Designing a nanobody against a phosphocarrier protein

The target is a phosphocarrier protein from Verrucomicrobiota: MSIQKELTIRNKMGMHARPAAQFVKRASKYQCDVWVEKDDEPVNGKSIMGLMMLAAGRGETIKIIADGSDAEAAVADLEELVTSGFGDSE

The starting nanobody, numbered sequentially along its chain, is: EVQLVESGGGLVQAGGSLRLSCVASGIGASVNRMAWYRQPPGNERDWVATILGERLVYADSVKGRFTVSRDNAKNTLYLQMNSLEPEDTATYYCWDISNDIWGQGTLVTVSS

The two are predicted to dock like this:
């Protein structure tokens, strides 16, 4: 089962080390595969290094792609993280 | 530390209903960000349903039959299971997503 969702980065500094670590921590708890795509370039959503290479800044759009039995739950959880600005406003 | 205890499992005939409970205890316990998973005998753990604040998400296999609710005053998460089928036979676990804590599970057996 594959689910995807486009989201806009809201936090000031974008997908840097701390947001990437938060994303990986949540994504890694799920059984499904998780990918994150910017400009048609997918990276492993369970890899901090992959997410940092995305260089997704404030206002840029990313696509979360999840595939597996709990994909819908994973996307819902990760959507909350991204739309909240990764838990804070820094 | 947060601990989760599931209860309410048992033997039920196909077409029947059960309500499972998951009680969260400990300092900082809450039931705001929780999930139900199940593990059928001899199979991998499958996602059932998730609650994230006010948002509820269900697996396709249980939509329309299972309902998640909670009682914040009792720090209790519920899974109301209706129209049970033999394929619902599994050990059901609750998961505290924020604290990454699992309960020990409660066995549900659905006989035909």
């Amino acid at each position: 089962m594959s689910i995807q969702k486009e989201l806009t980065i809201r936090n000031k500094m974008g997908m840097h080390a701390r947001p990437a670590a938060q994303f990986v921590k949540r994504a890694s708890k799920y059984q499904c595969d998780v990918w994150v795509e910017k400009d048609d370039e997918p990276v492993n959503g369970k890899s901090i290094m992959g997410l940092m290479m995305l260089a997704a800044g404030r206002g840029e759009t990313i696509k979360i792609i999840a595939d597996g039995s709990d994909a819908e739950a994973a996307v819902a959880d990760l959507e909350e993280l991204v739309t909240s600005g990764f838990g804070d406003s820094e | 530390e947060v601990q989760l205890v599931e209860s309410g499992g048992g033997l039920v005939q196909a077409g029947g209903s059960l309500r499972l409970s998951c009680v969260a205890s400990g300092i900082g316990a809450s039931v705001n960000r929780m999930a139900w998973y199940r593990q059928p005998p001899g199979n991998e753990r499958d996602w059932v349903a998730t609650i994230l604040g006010e948002r509820l998400v269900y697996a396709d296999s249980v939509k329309g039959r299972f309902t998640v609710s909670r009682d914040n005053a009792k720090n209790t998460l519920y899974l109301q299971m209706n129209s049970l089928e033999p394929e619902d036979t599994a050990t059901y676990y609750c998961w505290d997503i924020s604290n990454d804590i699992w309960g020990q599970g409660t066995l549900v057996t659905v006989s035909s």

All structures and binding changes here are computed predictions, not measurements.

The first candidate puts lysine in place of Thr50 and arginine in place of Tyr58 in the binder's CDR2, where the old residues graze the target's Ala73 and Glu72, respectively. For this binder, the pair is predicted to hinder binding severely, so the starting design remains the reference, the best so far. No reliable binding arrangement emerges, perhaps because two long, charged side chains are hard to accommodate here.

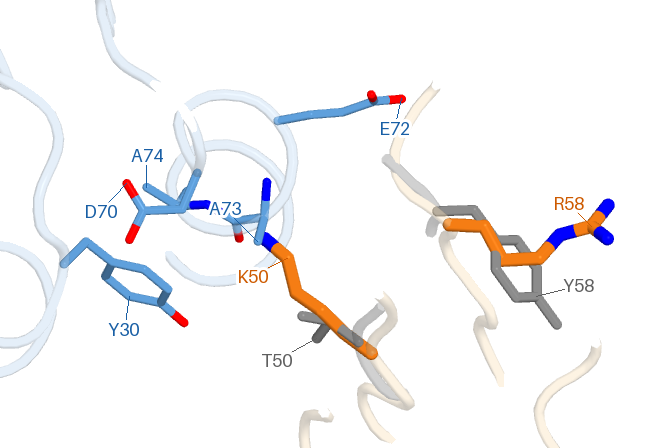
Lys50 and Arg58 are laid onto the reference pose near target Asp70, Glu72 and Ala73, with old side chains gray, new ones orange and target residues blue. Each close-up shows one of several predicted models, with close polar atoms joined by dashes; a bond that most other predictions lack is treated as absent in the text.

Next come tryptophan in place of Leu52, aspartate in place of Trp95 and tyrosine in place of Asp100. Leu52 rests on the target's Ala76 and Asp77, while in CDR3, Trp95 lies against target Lys29 and Tyr30, and Asp100 against Lys29. Versus the reference, this variant is predicted to bind far more weakly. Its placement is uncertain, and losing the broad tryptophan ring at 95 is one plausible cause among three.

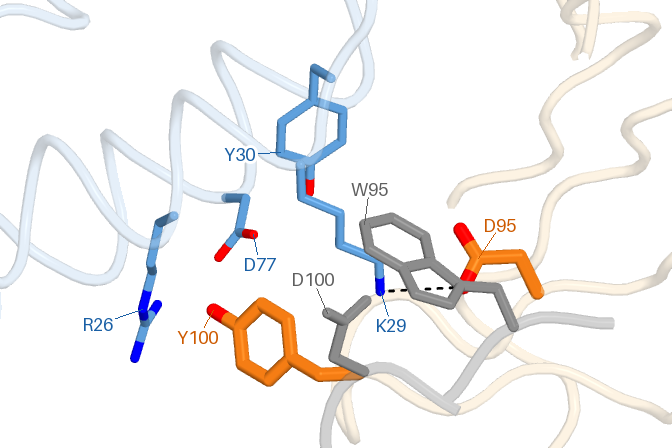
Tyr100 and Asp95 are shown with target Arg26, Lys29, Tyr30 and Asp77.

Another candidate has tyrosine in place of both Arg33 and Arg55. Arg33, in CDR1, forms salt bridges with the target's Asp77 and Glu80, despite the like charge of target Arg26 nearby. Arg55, in CDR2, pairs with target Glu79 and leans on Ala76. With both tyrosines present, predicted binding appears greatly diminished. The model cannot dock the variant convincingly, probably because neutral rings cannot replace those charge pairs.

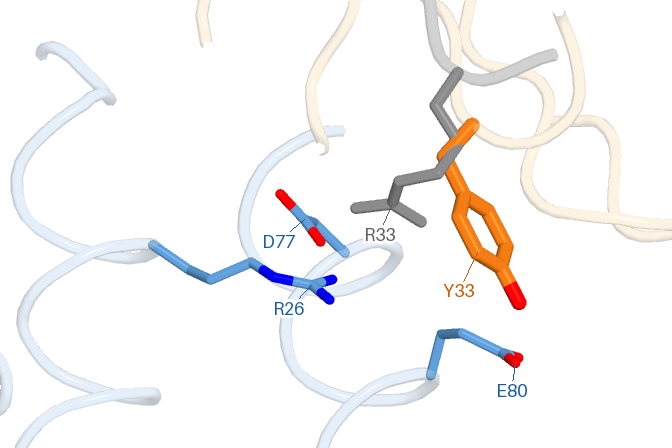
Tyr33 is shown with target Arg26, Asp77 and Glu80.

Leucine in place of Arg33 and glycine in place of Trp95 alter the residues that meet the target's Asp77 and Glu80, and its Lys29 and Tyr30. This binder is a much weaker predicted hit than the reference. It has no dependable pose, and either the missing charge or the missing ring could be responsible.

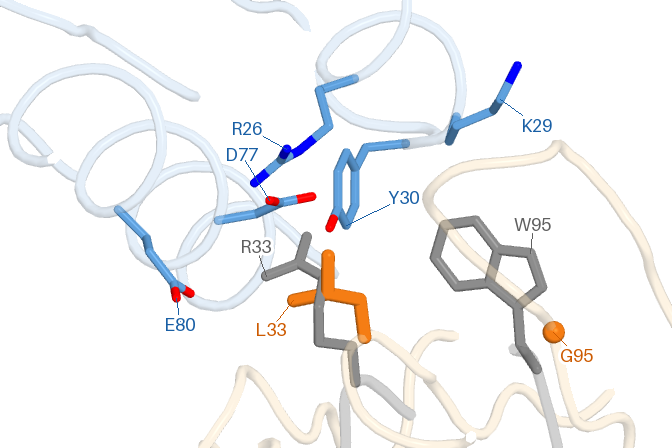
Leu33 and Gly95 are shown with target Arg26, Lys29, Tyr30, Asp77 and Glu80.

Aspartate in place of Ser98 changes a CDR3 residue that has no lasting contact with the target. Taken on its own, the substitution appears to favor binding in the model, and this candidate becomes the reference. Asp98 makes a backbone hydrogen bond with the target's Lys29. Its negative charge may also suit the neighborhood of that lysine, although no salt bridge is seen.

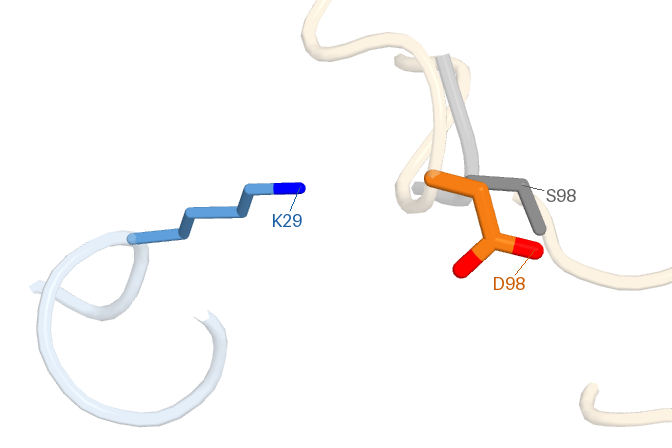
Asp98 in place of serine is shown with target Lys29.

Tryptophan in place of Asp98 then changes the residue that has just bonded to target Lys29. The variant loses much of its predicted affinity. It finds no settled position, which suggests that a bulky ring disturbs a stretch of loop where the smaller serine and aspartate both fit.

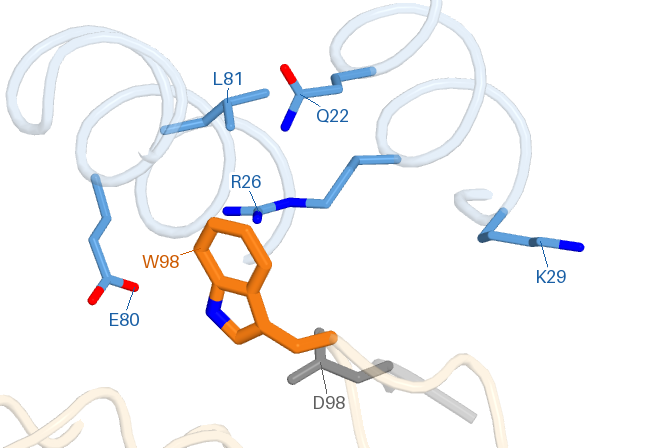
Trp98 is shown with target Gln22, Arg26, Lys29, Glu80 and Leu81.

The next candidate carries glutamine in place of Arg33, the partner of target Asp77 and Glu80, and arginine in place of Leu52, which now rests on target Ala76, Asp77 and Glu80. Together they are predicted to hinder binding badly. The complex is poorly defined, so a positive charge at 52 apparently cannot stand in for the original pair of residues.

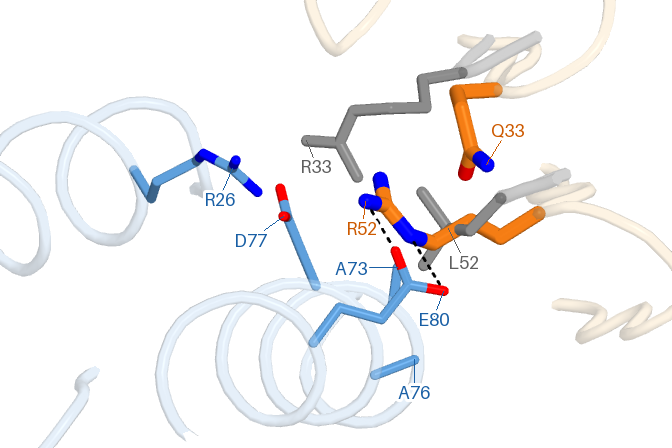
Arg52 and Gln33 are shown with target Arg26, Ala76, Asp77 and Glu80.

Leucine in place of Val31, which makes no regular target contact, comes with lysine in place of the salt-bridging Arg33. Against the reference, the variant is expected to bind far more weakly. Yet Lys33 keeps both bridges to the target's Asp77 and Glu80, and Leu31 stays clear of the target. The contacts do not explain this loss.

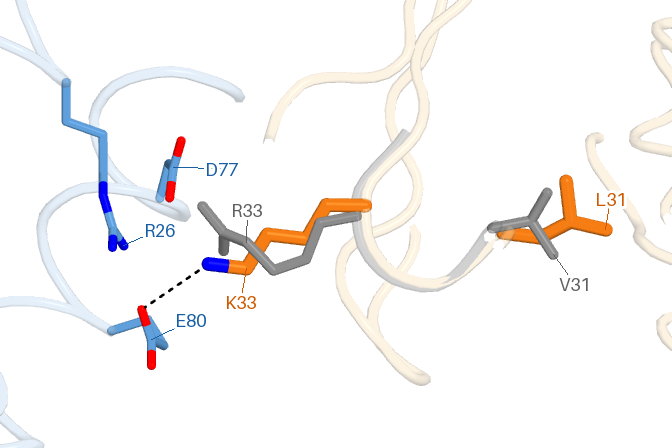
Lys33 and Leu31 are shown with target Arg26, Asp77 and Glu80.

Glycine in place of Leu52 removes the side chain lying over the target's Ala76, Asp77 and Glu80. With this substitution, modelled binding appears sharply diminished. No trustworthy pose remains. The leucine probably supplies needed cover for this helix surface, and glycine may also loosen CDR2.

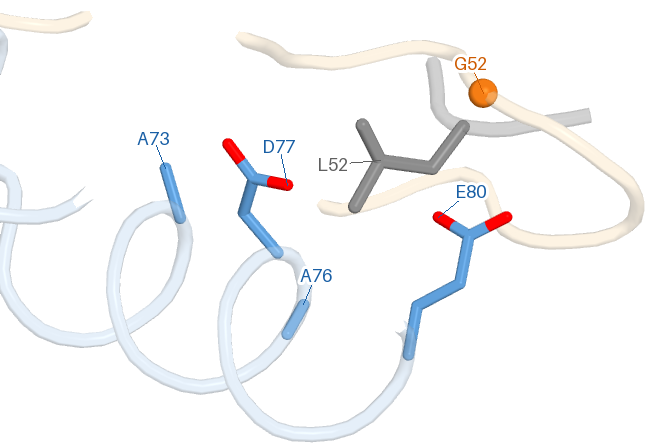
Gly52 is shown with target Ala73, Ala76, Asp77 and Glu80.

Phenylalanine in place of both Arg33 and Leu52, with proline in place of Arg55, changes three residues facing the target's helix from Ala76 to Glu80. This binder is a far weaker predicted hit than the reference. It cannot be placed with confidence, plausibly because both positive charges facing that acidic stretch are gone.

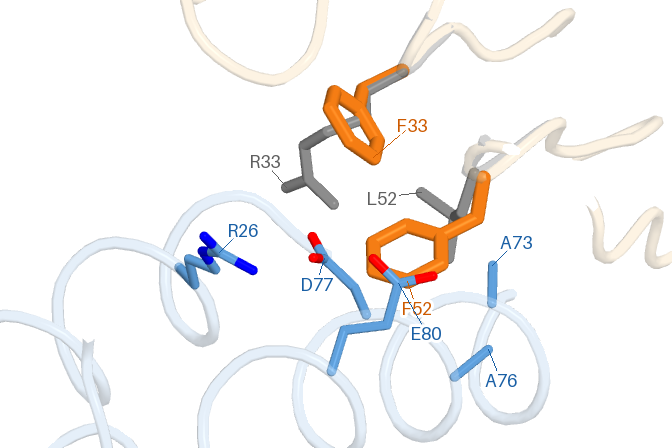
Phe52 and Phe33 are laid onto the reference pose near target Arg26, Ala76, Asp77 and Glu80.

Then come asparagine in place of Ser30, threonine in place of Val31 and asparagine in place of Gly53. None of these CDR1 and CDR2 residues touches the target consistently. As a group, the substitutions appear to favor predicted binding, and all three enter the reference. Asn53 brushes the target's Glu80, while the other two still make no stable contact. So little changes that the gain may come from loop shape, and no single substitution can take the credit.

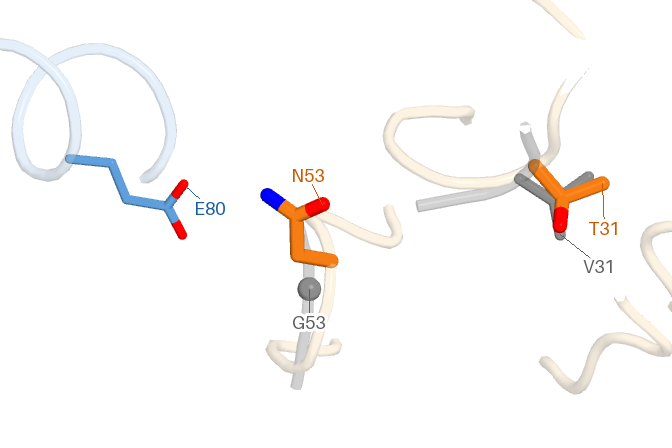
Asn53 and Thr31 are shown with target Glu80.

Leucine in place of Val57 and isoleucine in place of Tyr58 change two CDR2 neighbors, the first pressed against the target's Glu72 and the second just reaching it. The variant gains predicted affinity and becomes the reference. Leu57 lightly touches target Glu72, Ala73 and Ala76, and Ile58 still grazes Glu72, while the binder's Lys63 loses its salt bridge to that glutamate. Leucine's longer reach may suit the small alanines, though the contacts give no clear explanation.

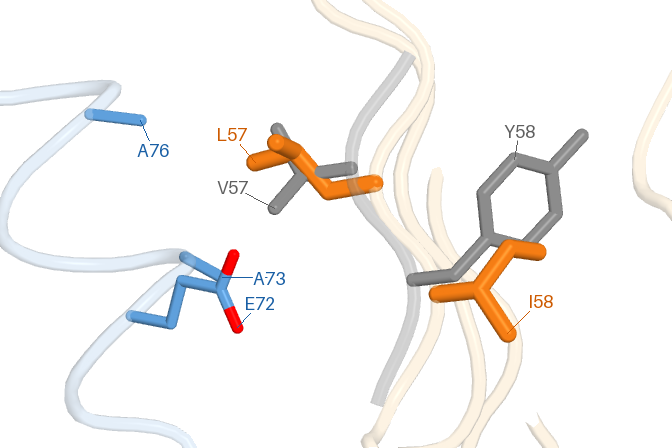
Leu57 and Ile58 are shown with target Glu72, Ala73 and Ala76.

The following candidate has tryptophan in place of Arg33, lysine in place of Ile97 and glutamate in place of Asp98. Arg33 holds its two salt bridges, and in this reference both Ile97 and Asp98 make backbone hydrogen bonds with target Lys29. The combination is predicted to hinder binding strongly. Its pose is unresolved; likely factors include the lost bridges and a new positive charge near the target's lysine.

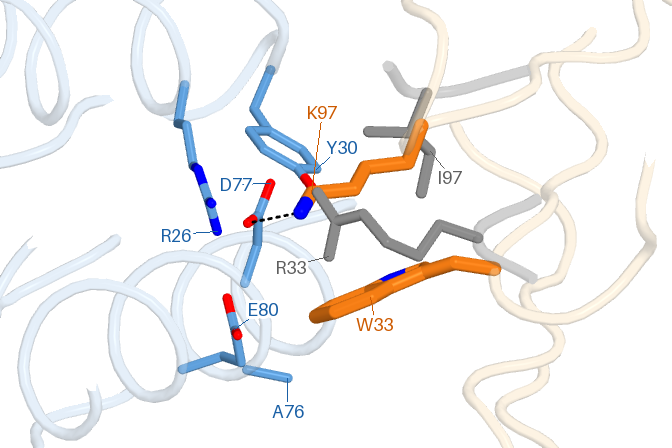
Trp33 and Lys97 are shown with target Arg26, Tyr30, Asp77 and Glu80.

Tryptophan in place of Arg33 is also tried with glutamate in place of Ile97, again changing the partners of target Asp77, Glu80 and Lys29. Compared with the reference, this variant is predicted to bind much more weakly. It too lacks a credible pose. Since either charge at 97 gives the same result, the shared tryptophan is a suspect, though Ile97 may also matter.

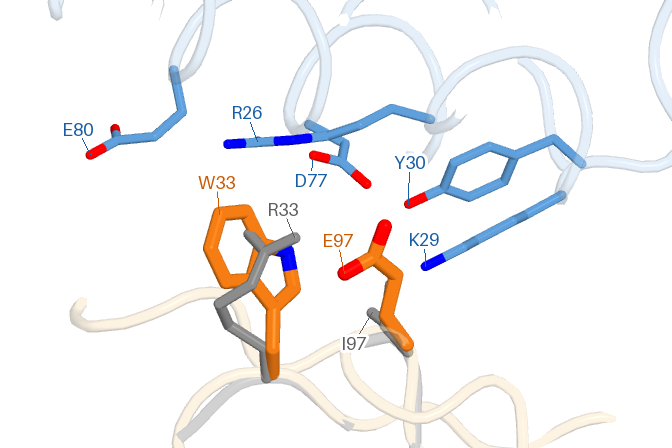
Glu97 and Trp33 are shown with target Arg26, Lys29, Tyr30, Asp77 and Glu80.

Tyrosine in place of both Asn53 and Arg55 changes a light touch on the target's Glu80 and the salt bridge to its Glu79. In their presence, computed binding appears greatly diminished. Neither tyrosine keeps hold of the target. The binder also loses Arg33's bridge to target Glu80 and framework Arg45's backbone hydrogen bond to target Gln31, suggesting a wider shift in how it sits.

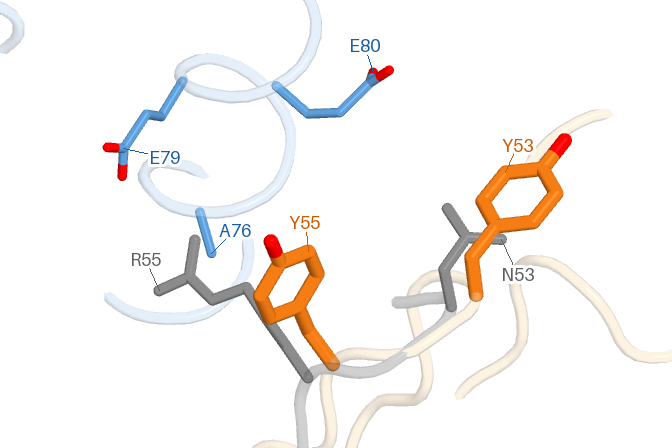
Tyr55 and Tyr53 are shown with target Ala76, Glu79 and Glu80.

Methionine in place of Asn53, glutamate in place of Trp95 and arginine in place of Ile97 alter contacts with the target's Glu80, Lys29 and Tyr30. This binder is a much weaker predicted hit than the reference. The model gives no firm placement, as in the earlier candidates lacking Trp95, though that change is never isolated.

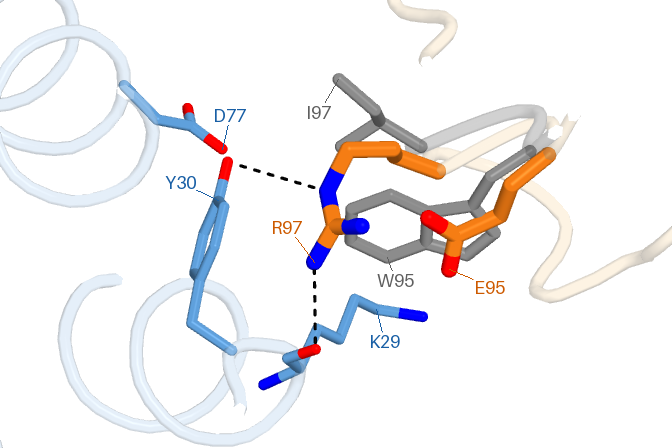
Arg97 and Glu95 are shown with target Lys29, Tyr30 and Asp77.

Aspartate in place of Arg33 reverses the charge that sits near target Arg26 and pairs with Asp77 and Glu80. On its own, it appears to disfavor binding heavily in the model. Asp33 only skims target Arg26, and both bridges vanish. The binder's Asp98 gains a salt bridge to Arg26 and its Asp100 settles against target Lys29, but these evidently do not compensate. Matching the two acids seems to matter more than avoiding the arginine.

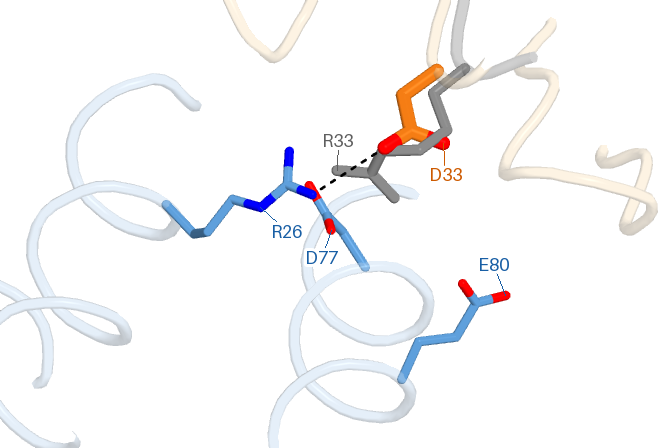
Asp33 is shown with target Arg26, Asp77 and Glu80.

Lysine in place of Arg33, aspartate in place of Asn53 and histidine in place of Ile97 revisit the contacts with target Asp77, Glu80 and Lys29. The variant loses a great deal of predicted affinity. His97 keeps the backbone bond, lies against target Lys29 and Tyr30, and hydrogen bonds to Tyr30 and Asp77. The binder's Tyr37 and Trp47 also gain contacts, with target Gln31 and Ser69. But Lys33 forms no salt bridges and Asp53 leaves the surface, losses that may outweigh the additions.

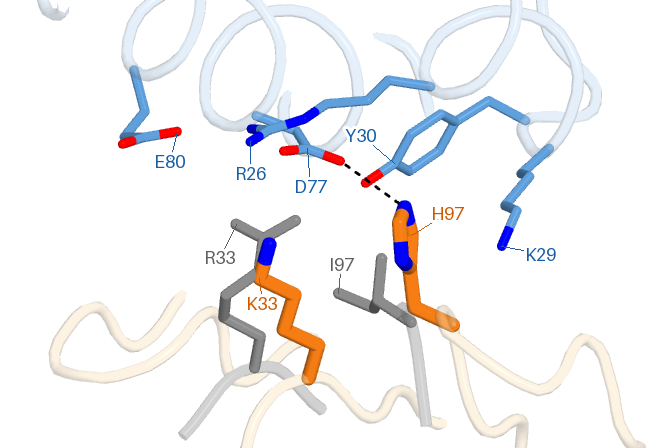
His97 and Lys33 are shown with target Arg26, Lys29, Tyr30, Asp77 and Glu80.

Proline in place of Leu52, leucine in place of Trp95 and lysine in place of Asp98 change the cover over target Ala76, Asp77 and Glu80 and the contacts with Lys29 and Tyr30. For this binder, the trio is predicted to hinder binding severely. No convincing complex forms, possibly because two packing contacts are disrupted while a positive charge arrives near the target's lysine.

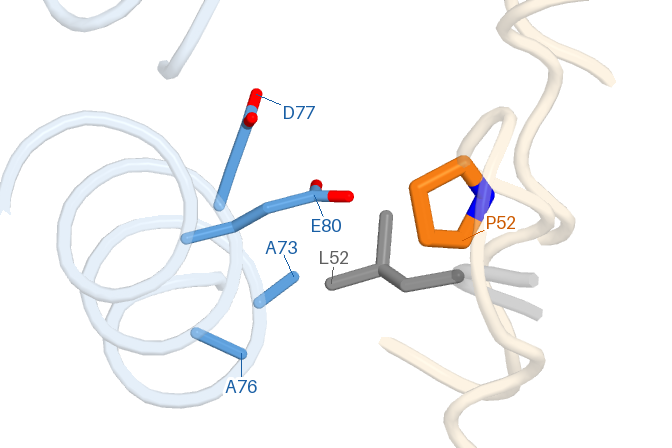
Pro52 is shown with target Ala73, Ala76, Asp77 and Glu80.

The best design overall carries Asn30, Thr31, Asn53, Leu57, Ile58 and Asp98. It is predicted to bind far better than the starting nanobody, with a confidently modelled interface.

Its sequence is: EVQLVESGGGLVQAGGSLRLSCVASGIGANTNRMAWYRQPPGNERDWVATILNERLLIADSVKGRFTVSRDNAKNTLYLQMNSLEPEDTATYYCWDIDNDIWGQGTLVTVSS

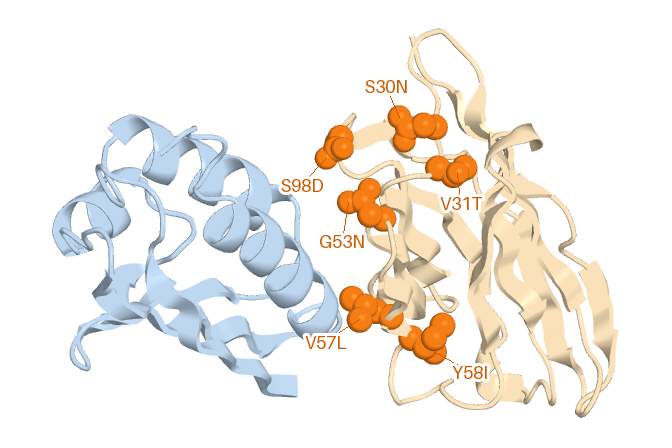
The whole final complex shows the target in pale blue and the binder in pale orange, with side chains that differ from the start as orange spheres.

Against this target, the predictions favor positive side chains facing the acidic helix: binder Arg33 for target Asp77 and Glu80, and binder Arg55 for target Glu79, with Leu52 covering target Ala76 and its neighbors. Beside the target's Lys29 and Tyr30, they favor the broad ring of Trp95, backbone hydrogen bonds from positions 97 and 98, and a small acidic side chain at 98. The binder's framework contributes too, with Tyr37 on target Asp70, Arg45 on Gln31, and Trp47 across Asp70, Glu72 and Ala73, though none of these three was varied.

The predicted gains come from modest changes around that core, including small polar residues at 30, 31 and 53 and aliphatic ones at 57 and 58. The clearest things to avoid are a negative charge at 33, glycine at 52 and tryptophan at 98. Every candidate that replaces Arg33, Leu52, Arg55 or Trp95 fares far worse in the model, although for Arg55 and Trp95 that evidence comes only from combined substitutions.